# Tuning a nanobody against a Haemophilus transferrin-binding protein B domain

A tyrosine on one of the target's strands sits in the middle of this site, with side chains from all three of the nanobody's CDR loops gathered around it. The target is a Haemophilus protein containing the transferrin-binding protein B C-lobe/N-lobe beta-barrel domain. Every structure and binding change here comes from computer modelling, and none is measured.

Target sequence: MAGVIQYSGYAAHLYNTVPRNPGVDKVVPGKVDINVDFGTKKLAGKIVATDNYQFGADSVVNLSADVKGNKFEGSLNGTSTEGAFYGKDAAELTGYYVNPDKKYLGVYGASKQ

Starting nanobody: QVQLVESGGGLVQTGGSLRLSCAASGRTSSIVTTGWFRQAPGKEREFVSSILLKHGFTFYANSVKGRFTISRDNAKNTVYLQMNSLKAEDTAVYYCAALTNPGGLRTRPGSFDYWGQGTQVTVSS

Folding the sequences together gives this model.
């Protein structure tokens, strides 16, 4: 595929501290927007909290990755991300991001726009 | 395909320690997260701990936090659960599980694709 393709979807932002009922008490909902340039093999993404939630002191999580085959991985400012494309013509992607120093992890899923 | 084999279960007195191992074989490079779940008789399977294999990021259920430590040895494709200060309520079958979808939730059993056979842990007073 050539050119820049936009993906949009949702994220679930998790904290390193394990909640009493995992996945219920500590999940902050977010939106993810990702641009993938299949020509240069670069991915850039942005995740923002929704519904008046916050990612602690941060209002946004920025993602950067290199694309290799149907997978991608990279890091930006201490936040690492890894994921894969799925479906015909890379219709969807999923991934996770983690920042050990800021003690957060999240997951995301997005579809081609 | 991924195969998981747990070991290290057994009978131990309250306050004692056990170390569980989960050895993975097959397509182990596909595993993003390895987790431990447990099921006591008459109860639903519950999350215990999980670890993001590449980065070492860990999750713990509140009931085990401070007492249990999950760790990994990627060279051996093995994940460990060190269980200290064991209590009677820790008695259960402990299952190892593998999550291969990068976007899957690390604490929900439905997100895990492969499961081991389980190993019994019994804590007596």
């Amino acid at each position: 595929m050539a050119g820049v393709i936009q993906y949009s979807g949702y994220a679930a932002h998790l904290y390193n501290t394990v909640p009493r009922n995992p996945g219920v008490d500590k999940v902050v909902p977010g939106k993810v927007d990702i641009n993938v340039d299949f020509g240069t093999k670069k991915l850039a993404g942005k995740i923002v909290a929704t519904d008046n939630y916050q990612f602690g002191a941060d209002s946004v999580v920025n993602l950067s990755a290199d694309v290799k085959g149907n997978k991608f991985e990279g890091s930006l400012n201490g936040t690492s991300t890894e994921g894969a494309f799925y479906g015909k013509d890379a219709a969807e992607l999923t991934g996770y991001y983690v920042n050990p120093d800021k003690k957060y992890l999240g997951v995301y899923g997005a579809s081609k726009q | 395909q991924v195969q998981l084999v747990e070991s290290g279960g057994g009978l131990v007195q309250t306050g004692g320690s056990l170390r569980l191992s989960c050895a993975a074989s097959g397509r182990t490079s596909s595993i993003v997260t390895t987790g431990w779940f447990r099921q006591a008789p008459g109860k639903e399977r519950e999350f215990v701990s999980s670890i993001l294999l590449k980065h070492g990021f860990t999750f713990y259920a509140n009931s085990v936090k401070g007492r249990f430590t999950i760790s990994r040895d990627n060279a051996k494709n093995t994940v460990y659960l060190q269980m200290n200060s064991l209590k009677a309520e820790d008695t259960a079958v402990y299952y190892c599980a593998a999550l291969t979808n990068p976007g899957g939730l690390r604490t929900r059993p439905g997100s895990f694709d492969y499961w081991g056979q389980g190993t019994q842990v019994t804590v007596s007073s």

Numbering is sequential along each chain, with no antibody scheme. That central tyrosine is the target's Tyr96, touched by the binder's Val32, Leu52, His55 and Arg106. On one side, binder Lys54 forms salt bridges with target Glu73 and Glu82. On the other, binder Phe57 and Phe59 rest against target Leu105. Each round modifies the current lead, the best design so far.

## Round 1: L52G and P102D

With L52G in CDR2 and P102D in CDR3, predicted binding is weaker. Binder Leu52 lies against target Tyr96 and Val98, and Pro102 covers target Gly83 and Gly95, but the variant has no reliable placement. Glycine removes a hydrophobic contact and aspartate brings negative charge near target Glu82, so either could be responsible.

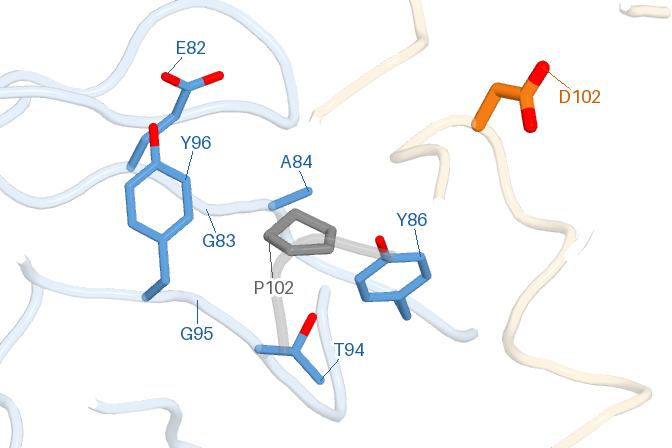
P102D laid onto the earlier pose near target Glu82, Gly83 and Gly95, with the old side chain gray, the new one orange and target residues blue. Here and below, any dashes link polar atoms that lie close in one sampled model; the description keeps to bonds found in a majority of the models.

## Round 2: P102Y

P102Y alone outperforms the starting design in silico by a wide margin. Binder Tyr102 keeps proline's contacts with target Gly83 and Gly95, extends over Glu82, Ala84 and Tyr96, and hydrogen-bonds to Glu82. Glycines leave a strand's backbone exposed, which probably offers a flat ring somewhere to lie. Although binder Asn101 loses its hydrogen bond to target Thr94, this becomes the current lead.

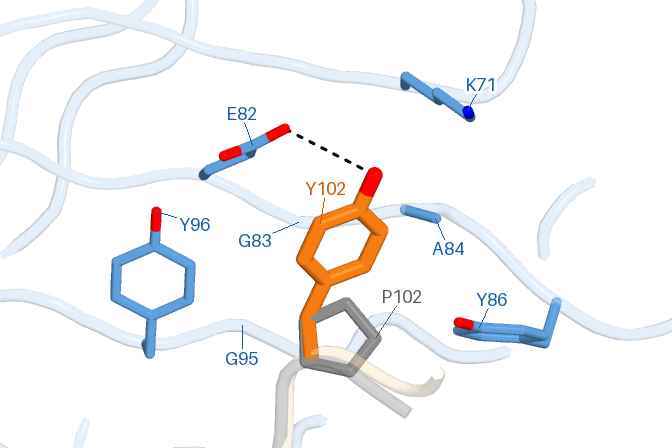
P102Y with target Glu82, Gly83, Ala84, Gly95 and Tyr96.

## Round 3: L52F and F59Y

Two CDR2 swaps, L52F and F59Y, are predicted to destabilize the complex badly. Binder Phe52 keeps target Tyr96 but loses Val98, while Tyr59 keeps target Leu14 but loses Leu105. Binder Lys65 picks up target Pro22. Both larger side chains seem to fit less well, though their effects can't be separated.

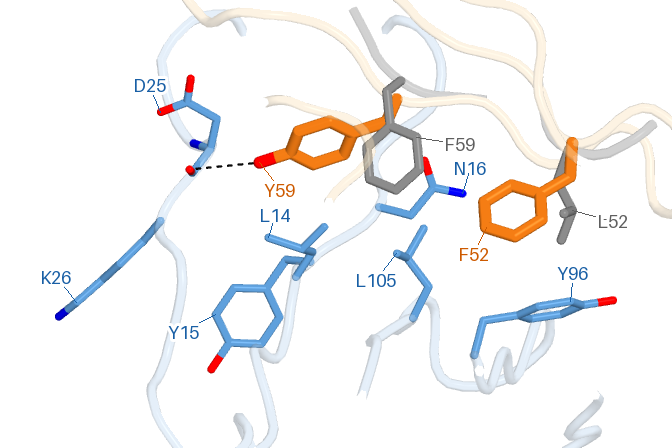
F59Y and L52F with target Leu14, Tyr96 and Leu105.

## Round 4: F57Y and T107I

F57Y in CDR2 with T107I in CDR3 is far inferior by the score. The tyrosine holds target Val98 and Pro100 but gives up phenylalanine's contacts with Lys103, Tyr104 and Leu105. Binder Thr107 only grazes target Asp25, and isoleucine finds no lasting partner here. The nanobody shifts, gaining contacts with target Val107 and Pro29 but breaking its Lys54 salt bridge to Glu73 and its Tyr102 hydrogen bond to Glu82.

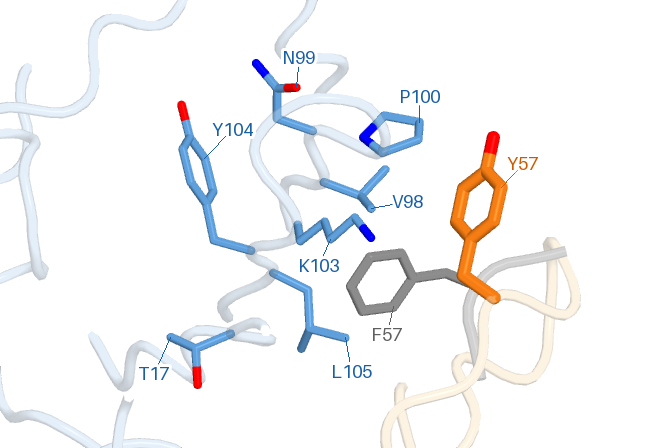
F57Y with target Val98, Pro100, Lys103, Tyr104 and Leu105.

## Round 5: F57Y

On its own, F57Y is predicted to be harmful. Binder Tyr57 hydrogen-bonds to the backbone of target Pro100 but again leaves Lys103, Tyr104 and Leu105. The pose moves, and despite new contacts elsewhere, the same links to target Glu73 and Glu82 break. The added hydroxyl is enough to cause this, perhaps because satisfying it pulls the ring out of its seat.

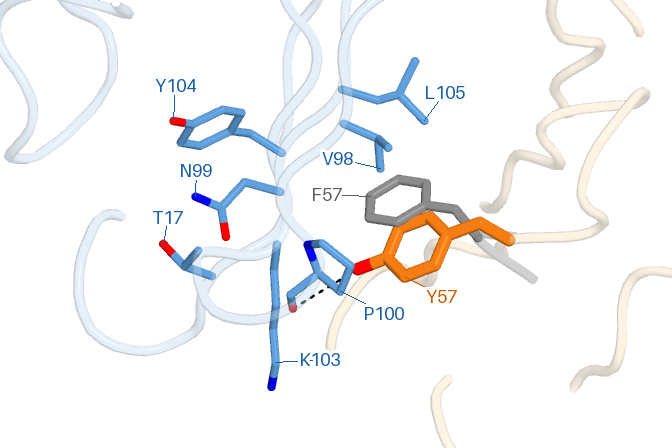
F57Y with target Val98, Asn99, Pro100 and Lys103.

## Round 6: Y102H

Y102H makes predicted binding much weaker. The nanobody adopts a different pose, in which His102 merely brushes target Thr94. Tyrosine's coverage of the target's glycine patch and its hydrogen bond to Glu82 are gone, suggesting that a smaller, more polar ring can't fill the role.

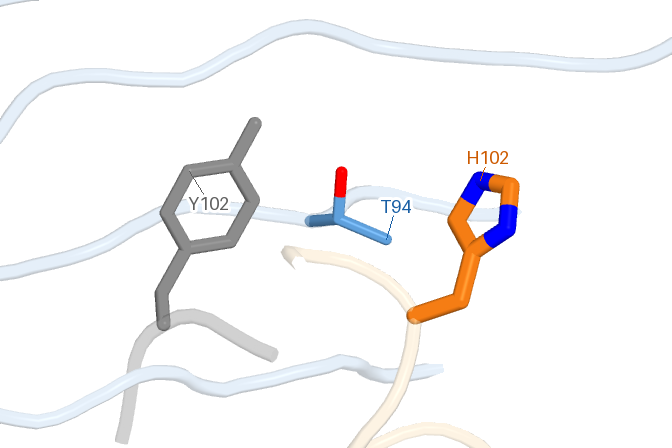
Y102H near target Thr94, with the old binder laid onto the new pose.

## Round 7: Y102P and P109I

The CDR3 pair Y102P and P109I underperforms heavily in silico. No dependable pose emerges. Restoring proline undoes round 2, which plausibly explains much of the drop. Binder Pro109 has no persistent target contact, so any added effect of isoleucine might come through loop shape.

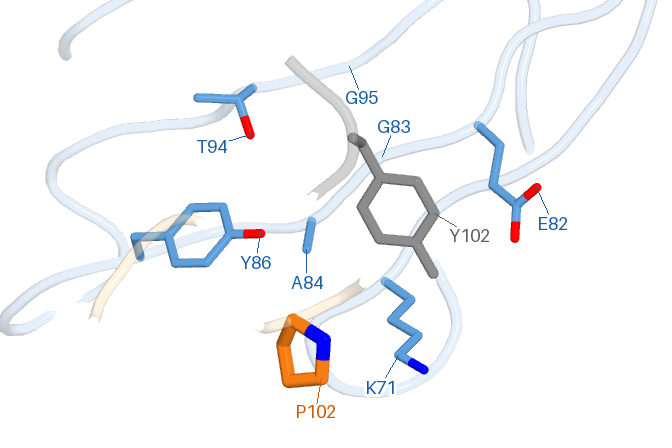
Y102P laid onto the earlier pose, with target Glu82, Gly83, Ala84 and Gly95.

## Round 8: R106M and T107I

R106M and T107I, neighbors in CDR3, are predicted to stabilize the complex. In the current lead, binder Arg106 only skims target Tyr96, Leu105 and Val107, whereas methionine settles against Leu105. Binder Ile107 trades threonine's faint contact with target Asp25 for packing against Leu14 and Val24. The hydrogen bond from binder Asn101 to target Thr94 also returns.

Nonpolar side chains plausibly suit this greasy patch, but neither swap gets sole credit, and Ile107 makes no such contacts in round 4's shifted pose. Both are carried forward in the current lead.

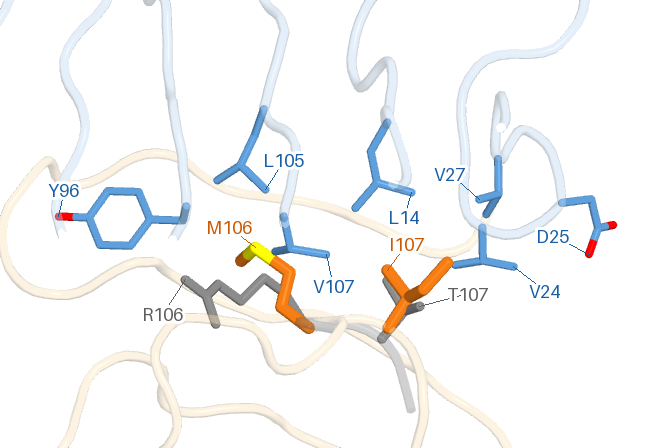
T107I and R106M with target Leu14, Val24, Asp25 and Leu105.

## Round 9: F59N and G103D

Predicted binding is far weaker with F59N and G103D. Binder Phe59 now spans target Leu14, Tyr15, Asn16 and Leu105, while Gly103 in CDR3 lightly touches target Thr94, Gly95, Val107 and Tyr108. The variant can't be placed with confidence. Asparagine may be too small and polar, or aspartate may crowd the space glycine leaves.

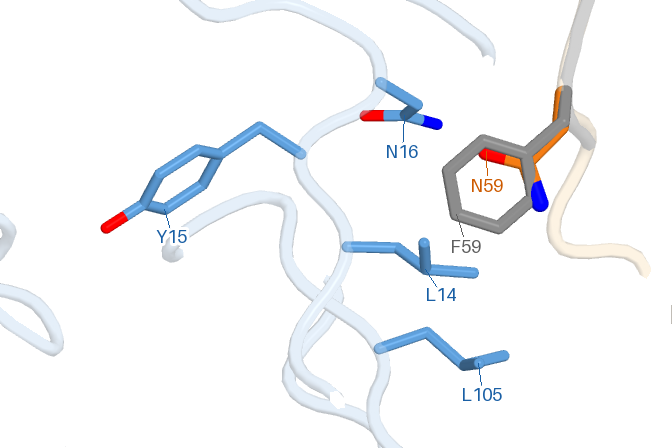
F59N laid onto the earlier pose, with target Leu14, Tyr15, Asn16 and Leu105.

## Round 10: H55K and I107L

H55K in CDR2 plus I107L is predicted to be very harmful. Binder His55 hydrogen-bonds to target Tyr96 and nestles against it and Val98, whereas lysine abandons both for a salt bridge with Glu73. Leu107 keeps target Leu14 but loses Val24. As the pose shifts, binder Leu52 and Phe57 shed contacts too. The new ion pair apparently can't make up for the lost packing.

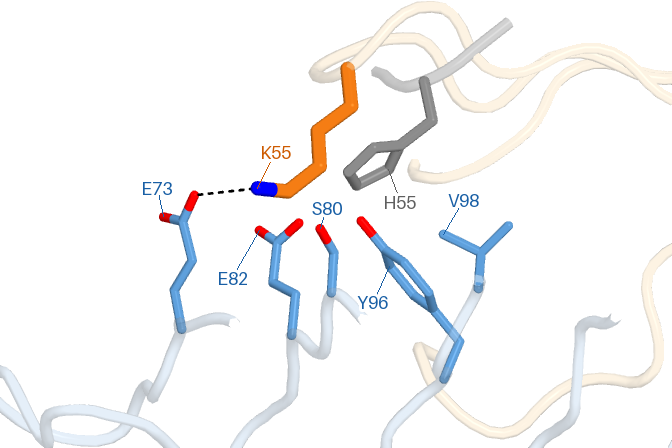
H55K with target Glu73, Tyr96 and Val98.

## Round 11: F59H and G103S

By the score, F59H with G103S is greatly inferior. The model finds no convincing pose. Histidine puts a polar ring where binder Phe59 meets target Leu14 and Leu105, and serine adds bulk near target Gly95, so the cause is ambiguous.

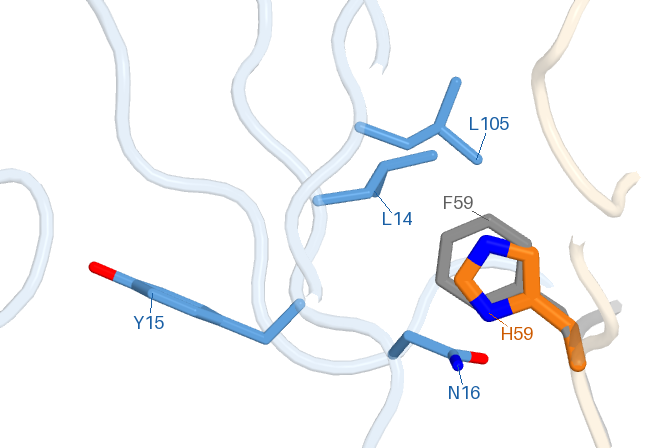
F59H with target Leu14, Tyr15, Asn16 and Leu105.

## Round 12: F57Y and I107T

F57Y with I107T underperforms in silico. This time binder Tyr57 hydrogen-bonds to the backbone of target Lys103 and Tyr104, but loses packing against Asn16 and Tyr104. Binder Thr58 loses its backbone hydrogen bond to target Asn16, and Thr107 gives up Leu14 and Val24 to graze Asp25. Again, extra hydrogen bonds at position 57 come with reduced packing.

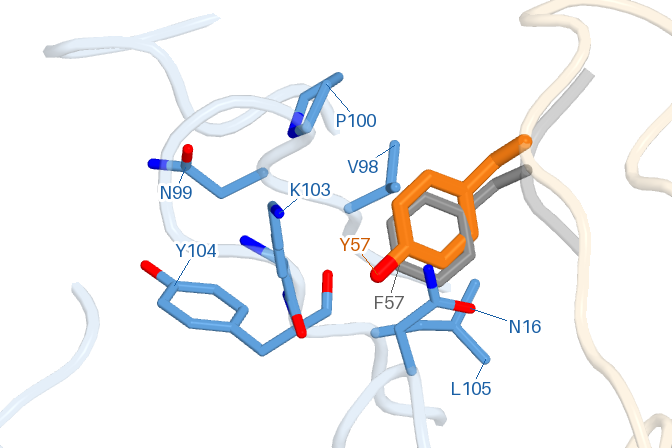
F57Y with target Asn16, Lys103, Tyr104 and Leu105.

## Round 13: F59D

F59D is predicted to destabilize the complex. Aspartate makes no sustained contact where phenylalanine spans target Leu14, Tyr15, Asn16 and Leu105, and binder Ile107 also loses Leu14. A short, charged side chain is probably a poor partner for those leucines.

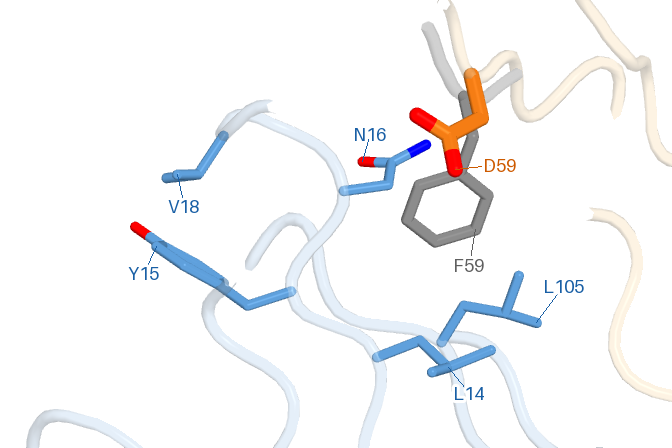
F59D with target Leu14, Tyr15, Asn16 and Leu105.

## Round 14: G104N

G104N in CDR3 gives weaker predicted binding. Glycine and asparagine both just brush target Val107, so direct contacts don't explain it. Binder Asn101 loses its hydrogen bond to target Thr94, which may reflect a change in the loop's backbone.

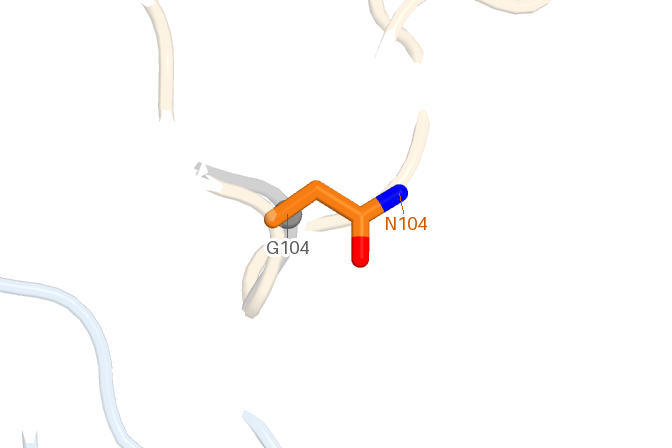
G104N, with no target residue close enough to draw.

## Round 15: H55D

With H55D alone, predicted binding is much weaker. The variant has no trustworthy pose. Aspartate lacks the ring that binder His55 sets against target Tyr96 and Val98, and its charge may be unwelcome near Glu73 and Glu82. Since lysine also leaves Tyr96, the ring and its hydrogen bond seem to be what matter.

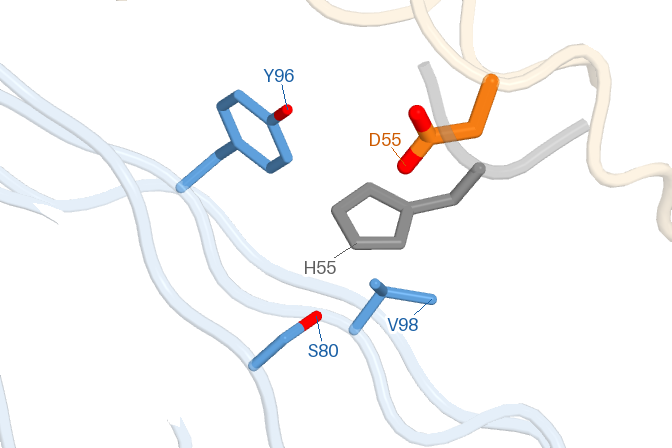
H55D with target Ser80, Tyr96 and Val98.

## Round 16: F59G

F59G is predicted to be severely harmful. Without the side chain that covers target Leu14 and Leu105, the nanobody has no settled placement. This single swap supports Phe59 as an anchor, though glycine could also loosen the binder's backbone.

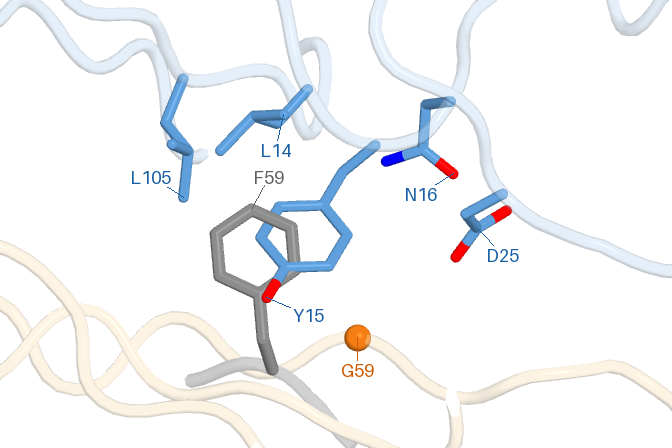
F59G with target Leu14, Tyr15, Asn16 and Leu105.

## Round 17: L52I and F59L

Together, L52I and F59L are predicted to be harmless, scoring about level with the current lead. Binder Ile52 keeps target Tyr96 but loses Val98. Leu59 keeps target Leu105 and trades Leu14, Tyr15 and Asn16 for Val24, while binder Phe57 and Thr58 let go of Asn16. Nonpolar bulk at position 59 appears sufficient in this pairing, even without a ring. With no gain, the current lead stays.

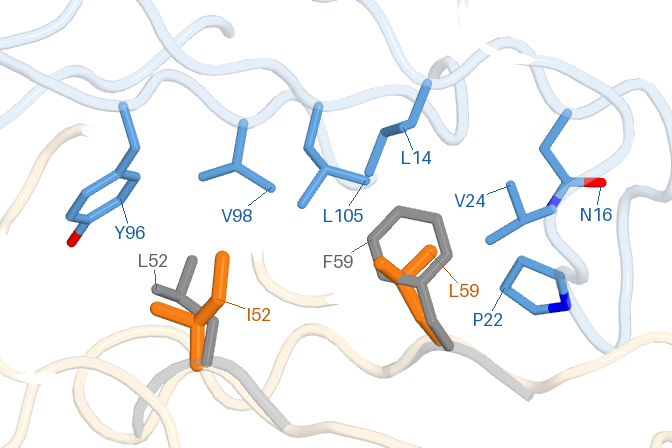
F59L and L52I with target Leu14, Val24, Tyr96, Val98 and Leu105.

## What this target wants

The best design is the one from round 8, carrying P102Y, R106M and T107I. It far outperforms the start in silico, although its modelled interface is only moderately confident.

Final nanobody: QVQLVESGGGLVQTGGSLRLSCAASGRTSSIVTTGWFRQAPGKEREFVSSILLKHGFTFYANSVKGRFTISRDNAKNTVYLQMNSLKAEDTAVYYCAALTNYGGLMIRPGSFDYWGQGTQVTVSS

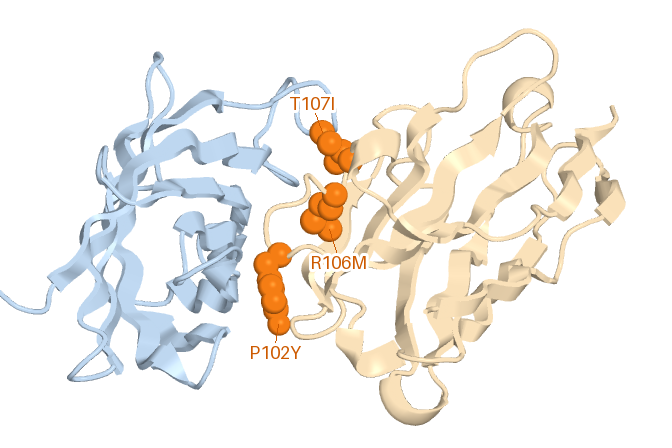
The final complex, with the target pale blue, the binder pale orange and the side chains that differ from the start as orange spheres.

The predictions favor tyrosine at binder position 102, lying over target Gly83 and Gly95 and hydrogen-bonding to Glu82. Around target Tyr96 and Val98, they favor His55 and an aliphatic residue at 52, with Lys54 pairing with the nearby glutamates, though Lys54 itself is never varied. The target's Leu14, Val24 and Leu105 suit hydrophobic partners: phenylalanine at 57, phenylalanine or possibly leucine at 59, and Met106 with Ile107.

The models argue against tyrosine at 57, a charge at 55, polar or tiny residues at 59, and histidine at 102. Keep Gly104, and probably Gly103, which is only changed alongside position 59. On this surface, a new hydrogen bond or salt bridge is not predicted to pay off when it costs existing packing.